Mutating a nanobody against the plasmid stabilization protein ParE

The target is plasmid stabilization system protein ParE from Sphingomonas, possibly a single domain of it: MADLRWANLALADLDAIVRHHQASDPALGVELVERIVAAGAFLAQLPEAGPLTIRGRRKWRVPKTPYLLFYRVAPDHIRVLRVLHGARDLAGRQ

The starting nanobody, numbered sequentially along its chain: QVQLVESGGGLVQPGRSLRLSCAASGYIFSILTRAWYRQAPGKQRELVASISSGGSTNYADSVKGRFTISRDNGKNTVYLQMNSLKPEDTAVYYCNVLEIDYWGQGTQVTVSS

Modelled complex:
Amino acid sequence: MADLRWANLALADLDAIVRHHQASDPALGVELVERIVAAGAFLAQLPEAGPLTIRGRRKWRVPKTPYLLFYRVAPDHIRVLRVLHGARDLAGRQ
Amino acid sequence: QVQLVESGGGLVQPGRSLRLSCAASGYIFSILTRAWYRQAPGKQRELVASISSGGSTNYADSVKGRFTISRDNGKNTVYLQMNSLKPEDTAVYYCNVLEIDYWGQGTQVTVSS
């Protein structure tokens, strides 16, 4: 079981999700972040669950959301690098 | 930009009080559980107090009745009111966001005569 770490840019991605929903549906923003955080915790238990992409990164679709986690596996932790809406990652770049 | 910044630490005499603040920048911190941990020299980092987004609190036995955690979501800030301070409370105090394991840089509290 690896530790879970979030890069600053991934935290900014989460914050942007919450801010995006503030006016229209704040409860959805909270639900999305909760699902994303839970997916990160799941990946810490199974670090190699996400398929490899280029540059040694892995990606994982967060269940029941349009978001992808991009993360890297280290010996003692995973590091979530980005949280991106699937439509904005059209080529699967990250 | 997201970050946590602790303040309010210092050198105080036993029996006195301090109030620590943990200011956060980012909406995400208002919907997550905020906590204070401390680490004394040569010891493991230990949970001092936590407060959920809904206001539910939890305290270590060693600080119950002396320390109070509170949050002001309007200022995105969490406080630790530390009363009746003892030399054993000497430590670096860190604020933390439990669900994402995110930490501030810490603030030193020294209780000595």
């Amino acid at each position: 079981m690896a530790d879970l770490r979030w890069a600053n840019l991934a935290l900014a991605d989460l914050d942007a999700i919450v801010r995006h929903h503030q006016a229209s549906d704040p409860a959805l923003g909270v639900e999305l972040v909760e699902r994303i955080v839970a997916a990160g915790a799941f990946l810490a238990q199974l670090p190699e669950a996400g398929p490899l992409t280029i540059r040694g990164r892995r990606k994982w679709r967060v269940p029941k959301t349009p978001y992808l986690l991009f993360y890297r596996v280290a010996p003692d932790h995973i590091r979530v690098l980005r949280v991106l809406h699937g439509a904005r990652d059209l080529a699967g770049r990250q | 930009q997201v970050q946590l910044v602790e303040s309010g630490g210092g050198l105080v005499q036993p029996g006195r009080s301090l109030r620590l603040s943990c200011a956060a920048s980012g909406y995400i911190f208002s919907i997550l559980t905020r906590a204070w941990y401390r680490q004394a020299p040569g010891k493991q980092r230990e949970l001092v107090a936590s407060i959920s987004s809904g206001g539910s609190t939890n305290y270590a036995d060693s600080v119950k009745g002396r320390f109070t955690i509170s949050r002001d979501n309007g200022k995105n800030t969490v406080y630790l009111q530390m009363n009746s301070l003892k030399p054993e409370d000497t430590a670096v105090y860190y604020c933390n966001v439990l669900e994402i394991d995110y930490w501030g840089q810490g603030t030193q509290v020294t209780v000595s005569s």

Every structure and binding outcome described here is a computational prediction, not a measurement.

The first variant is Tyr27→Trp + Ile100→Val. In the binder's CDR1 loop, Tyr27 lies against target Val18, Arg19 and Gln22 and makes a backbone hydrogen bond to Asp15, while Ile100 in CDR3 touches target Trp6. The variant comes out ahead in the prediction and becomes the best design so far. Trp27 keeps the same partners, Val100 adds Leu11, and binder Glu99 now meets target Val37. The larger ring may cover the helix better, or the shorter valine may let CDR3 settle closer.

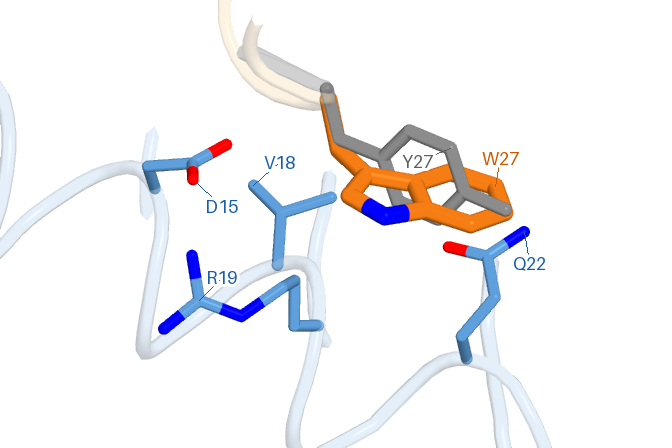
Tyr27→Trp beside target Asp15, Val18, Arg19 and Gln22, with the old side chain gray, the new one orange and target residues blue. Dashes in these pictures mark polar contacts in a single prediction; the discussion ignores those that don't recur across predictions.

Next comes Ile31→Ser + Val100→Asp. Ile31 in CDR1 rests on target Val30 and Val33, and Val100 on Trp6 and Leu11. The pair is predicted to be very harmful, and no reliable complex emerges. Both mutations put polar groups against greasy surfaces, probably shedding water without gaining partners.

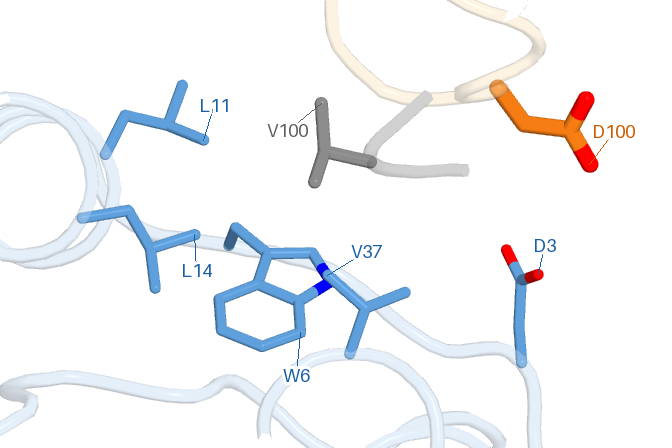
Val100→Asp near target Trp6, Leu11 and Leu14, overlaid on the earlier pose.

Glu99→Phe + Val100→Ile alters neighboring CDR3 residues that touch target Val37 and the Trp6 and Leu11 patch, respectively. It falls far behind in the prediction, with no dependable binding mode. The starting design accommodates Ile100, so suspicion falls on the bulky Phe99.

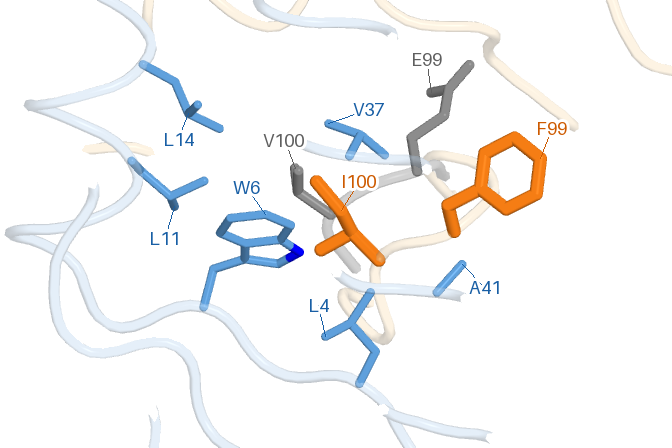
Glu99→Phe + Val100→Ile near target Trp6, Leu11 and Val37.

Ile31→Lys + Val100→Phe replaces the residues covering target Val30 and Val33, and Trp6 and Leu11. The result is computed to be highly unfavorable, and the binder's placement becomes uncertain. Lysine brings a charge to the valines, and phenylalanine may be too large for its space.

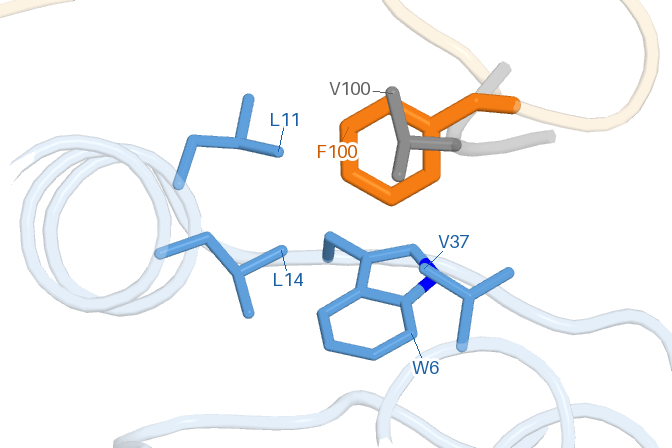
Val100→Phe near target Trp6, Leu11, Leu14 and Val37, overlaid on the earlier pose.

In Ile28→Met + Glu99→Met, the CDR1 isoleucine contacts target Leu14, Asp15 and Val33, with a backbone hydrogen bond to Asp15, and Glu99 touches Val37. This variant is far inferior by the score and has no trustworthy pose. Methionine is nonpolar, so greasiness alone seems insufficient; its flexibility may be a cost.

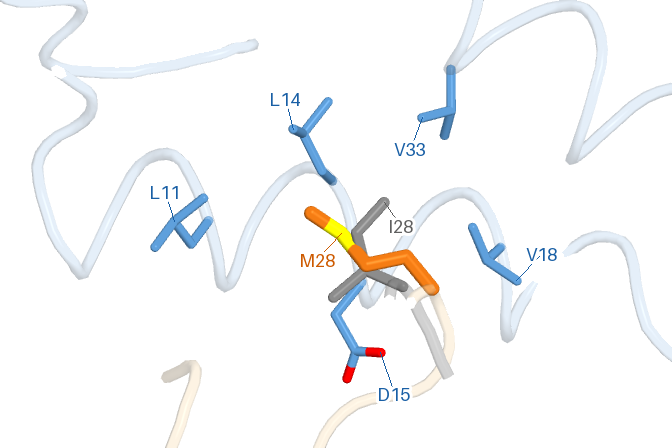
Ile28→Met near target Leu14, Asp15 and Val33, overlaid on the earlier pose.

Gly26→Asn + Leu32→Ile changes CDR1 residues that only graze target Asp15 and Val33, respectively. It is predicted to destabilize the complex severely, leaving no convincing arrangement. Such light contacts do not explain this, but losing glycine's flexibility or adding a branch near the backbone could reshape the loop.

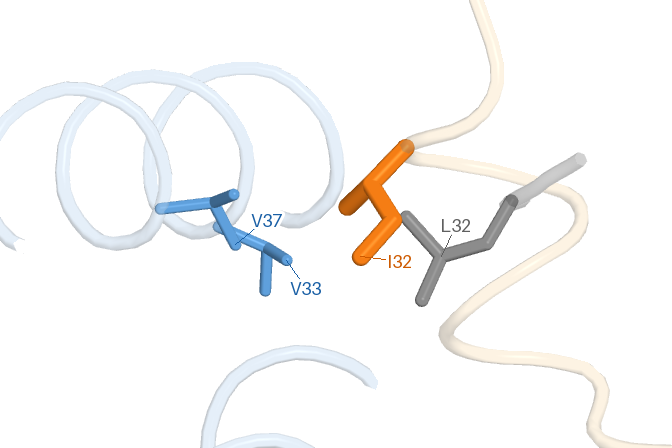
Leu32→Ile beside target Val33 and Val37.

With Ile31→Tyr + Asp101→Asn, the residues replaced are the isoleucine on target Val30 and Val33 and a CDR3 aspartate that brushes Leu4. The pair is predicted to be harmless but no improvement, and is not kept. Tyr31 trades Val33 for Val18, and Asn101 hydrogen-bonds to target Asp3 and the Leu4 backbone. Binder Tyr102 and the backbone of framework Val2 gain hydrogen bonds to target Asn8, but Val2 loses Asp15 and Trp27 loses Val18. Gains and losses plausibly cancel.

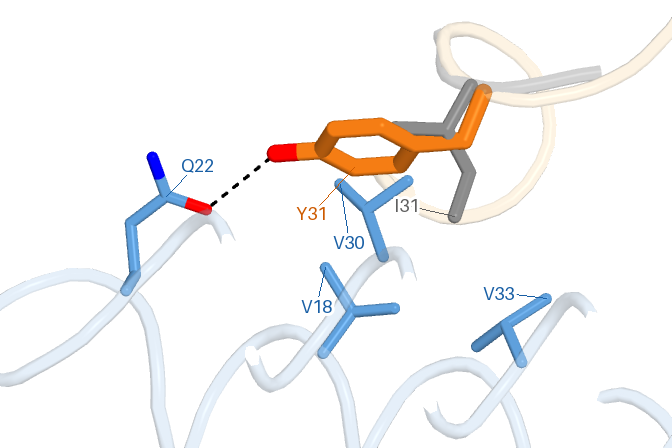
Ile31→Tyr among target Val18, Gln22, Val30 and Val33.

Val100→Ile + Tyr102→Ile involves two CDR3 residues that share target Leu11, with Val100 also touching Trp6. The prediction puts it well behind. Both isoleucines keep those partners, so the contacts offer little explanation; a flat ring may cover Leu11 better than a branched chain.

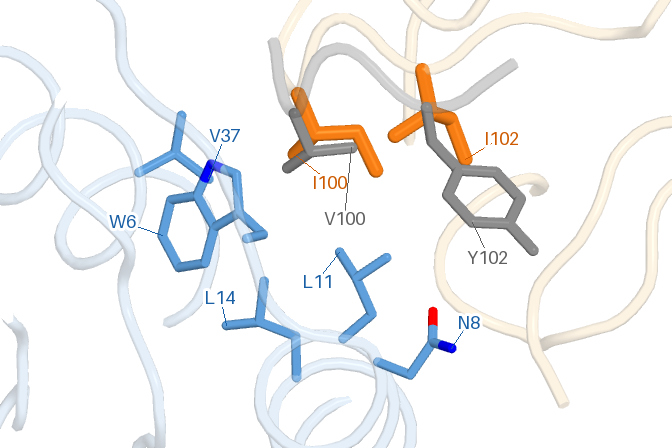
Val100→Ile + Tyr102→Ile near target Trp6, Asn8 and Leu11.

Asp101→Glu + Tyr102→Leu swaps the aspartate skimming target Leu4 and the tyrosine on Leu11. It is inferior by the score. The new residues make similar contacts, while binder Val2 exchanges its Asp15 contact for a backbone hydrogen bond to Asn8. Again, an aliphatic chain may be a poor substitute for the ring.

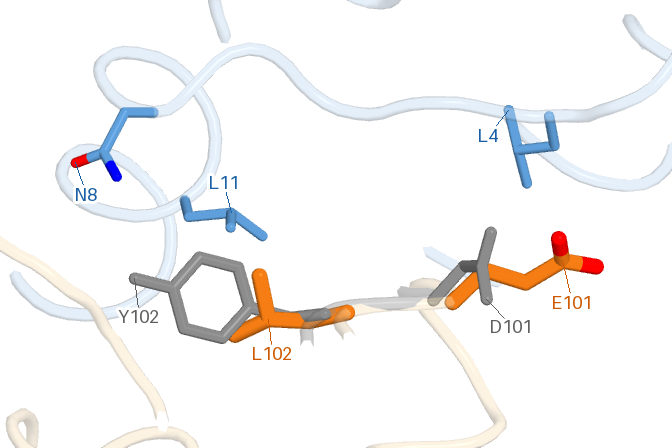
Asp101→Glu + Tyr102→Leu near target Leu4, Asn8 and Leu11.

Val100→Asp + Tyr102→Arg acts on the CDR3 pair covering target Trp6 and Leu11. It is computed to be strongly unfavorable, and no credible complex forms. Burying charges against this nonpolar patch is the likely cost.

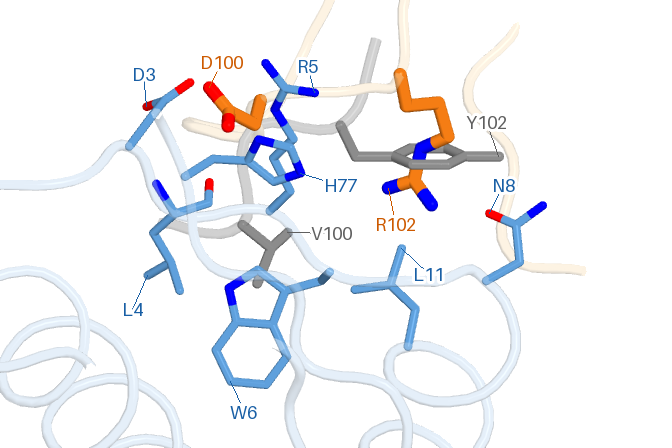
Val100→Asp + Tyr102→Arg near target Trp6, Asn8 and Leu11, overlaid on the earlier pose.

Ile28→Pro + Ile31→Asn replaces the CDR1 isoleucines that together contact target Leu14, Asp15, Val30 and Val33. These mutations are predicted to be very harmful, with the pose left unresolved. Proline lacks the backbone NH that may bond to Asp15, and asparagine is a polar neighbor for valines.

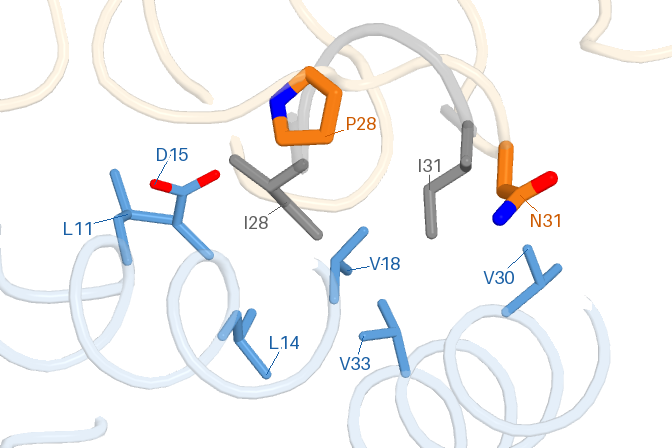
Ile28→Pro + Ile31→Asn near target Leu14, Asp15, Val30 and Val33, overlaid on the earlier pose.

In Ile28→Glu + Tyr102→Asp, the old residues meet target Leu14, Asp15 and Val33, and Leu11, respectively. A large destabilization is predicted, without a reliable structure. Both acids would face nonpolar residues, and target Asp15 may also repel Glu28.

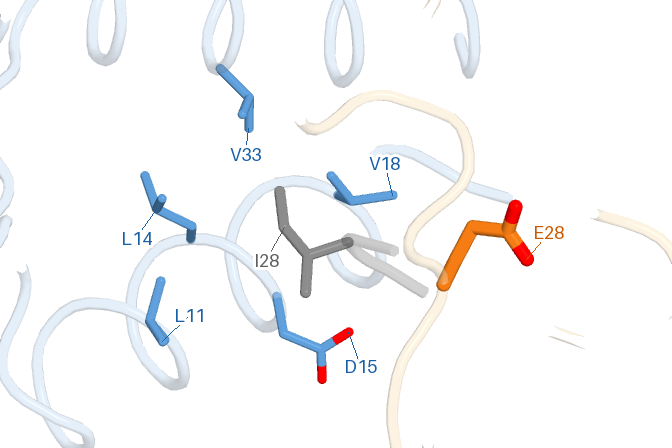
Ile28→Glu near target Leu14, Asp15 and Val33.

Ile31→Tyr + Leu32→Ile changes the isoleucine on target Val30 and Val33 and its neighbor, which just reaches Val33. It comes out far behind, and the prediction cannot place the binder with confidence. Tyr31 was tolerated alongside Asn101, whereas both Ile32 variants lose the pose. This points toward Ile32, though it is never tested alone.

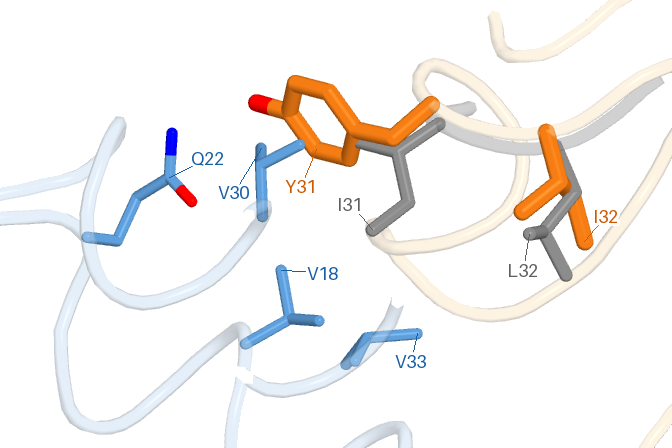
Ile31→Tyr + Leu32→Ile near target Val18, Val30 and Val33, overlaid on the earlier pose.

Leu98→Ile + Asp101→Ser alters a CDR3 leucine with no lasting target contact and the aspartate that brushes target Leu4. The variant is superior by the score and becomes the best design so far. The contacts are unchanged and do not explain the gain. Ile98 may steady the loop, or removing a negative charge near target Asp3 may help.

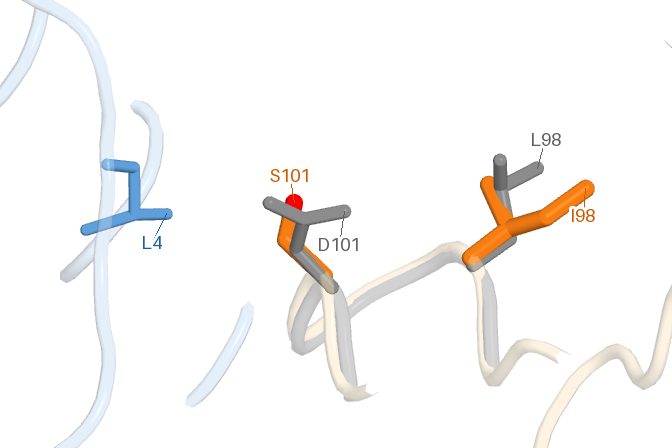
Leu98→Ile + Asp101→Ser with target Leu4.

On this new background, Gly26→Ala + Tyr102→Pro replaces the glycine grazing target Asp15 and the tyrosine on Leu11. It is computed to be very unfavorable, with no dependable pose. Both mutations restrict the backbone, which may distort the loops, and the ring over Leu11 is lost.

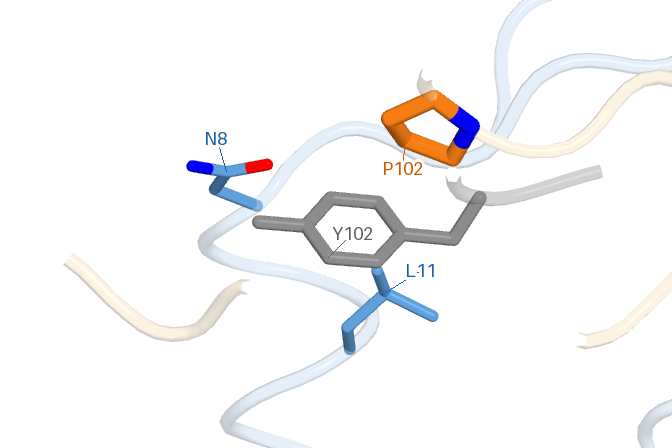
Tyr102→Pro near target Asn8 and Leu11, overlaid on the earlier pose.

Ile28→Arg + Tyr102→Asn revisits the isoleucine on target Leu14, Asp15 and Val33 and the tyrosine on Leu11. It is far inferior by the score, and its binding mode is uncertain. Arginine could in principle pair with Asp15, but probably suits the nonpolar space between Leu14 and Val33 poorly.

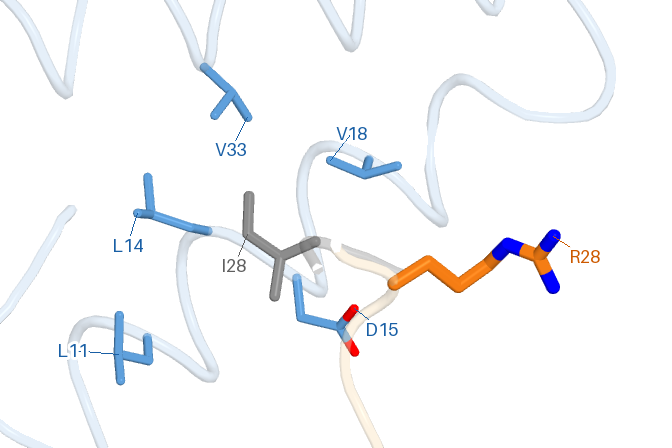
Ile28→Arg near target Leu14, Asp15 and Val33, overlaid on the earlier pose.

Ser101→Asn + Tyr102→Asn changes the serine lightly touching target Leu4 and the tyrosine against Leu11. The pair is predicted to be harmful. Asn101 hydrogen-bonds to the Leu4 backbone and Asn102 still reaches Leu11, but the bond apparently cannot repay the lost aromatic surface.

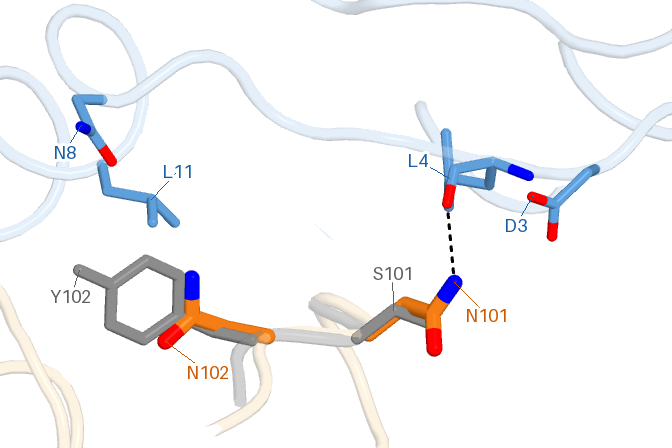
Ser101→Asn + Tyr102→Asn near target Asp3, Leu4, Asn8 and Leu11.

Ile31→Met + Tyr102→Glu exchanges the residues covering target Val30 and Val33, and Leu11. It lands far behind in the prediction. Met31 shifts from Val33 to Val18, as the tolerated Tyr31 did, while Glu102 scarcely reaches Leu11. That makes the glutamate the likelier cause.

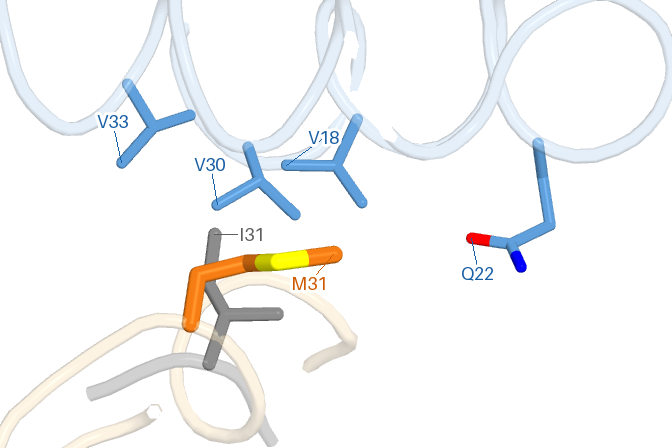
Ile31→Met among target Val18, Gln22, Val30 and Val33.

Ile28→Leu + Ser30→Leu changes the isoleucine on target Leu14, Asp15 and Val33 and a CDR1 serine with no persistent target contact. It is predicted to stabilize the complex greatly and is kept. Leu28 retains those contacts and the backbone hydrogen bond and adds Leu11, while binder Ile31 gains Val18. Leucine's more distant branch may fill the space better. Leu30 makes no steady contact but could shape the loop, so neither mutation earns sole credit.

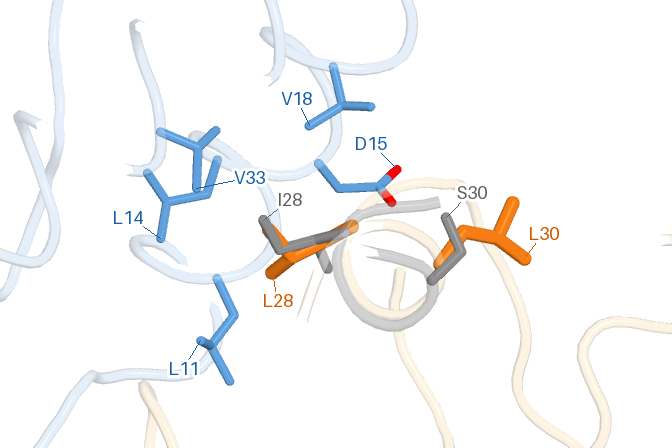
Ile28→Leu + Ser30→Leu near target Leu11, Leu14, Asp15, Val18 and Val33.

This variant is the best overall, far ahead of the start in the prediction and with a confidently modelled interface. It carries Tyr27→Trp + Ile28→Leu + Ser30→Leu + Leu98→Ile + Ile100→Val + Asp101→Ser.

Its sequence is: QVQLVESGGGLVQPGRSLRLSCAASGWLFLILTRAWYRQAPGKQRELVASISSGGSTNYADSVKGRFTISRDNGKNTVYLQMNSLKPEDTAVYYCNVIEVSYWGQGTQVTVSS

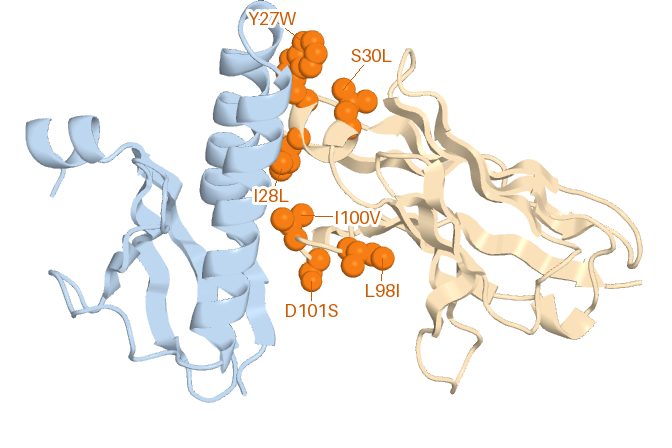
The final complex, with the target pale blue, the binder pale orange and side chains that differ from the start as orange spheres.

The predictions favor a binder that covers ParE's largely nonpolar surface with closely fitting side chains. In CDR1, that means a large aromatic at 27 against target Val18, Arg19 and Gln22, leucine at 28 among Leu11, Leu14 and Val33, and isoleucine at 31 over Val18, Val30 and Val33. The backbones of 27 and 28 hydrogen-bond to target Asp15. In CDR3, they favor a small branched residue at 100 against target Trp6 and Leu11, a small neutral one at 101 and tyrosine at 102 on Leu11. Framework Val2 completes the interface at target Leu11 and Asp15.

The predictions argue against charged or small polar residues at binder positions 28, 31, 100 and 102, and against proline at 28 or 102. Gly26, Leu32 and Glu99 seem best left alone, and extra hydrogen bonds appear not to compensate for lost packing. Since every variant pairs two mutations, these preferences for single positions remain inferences.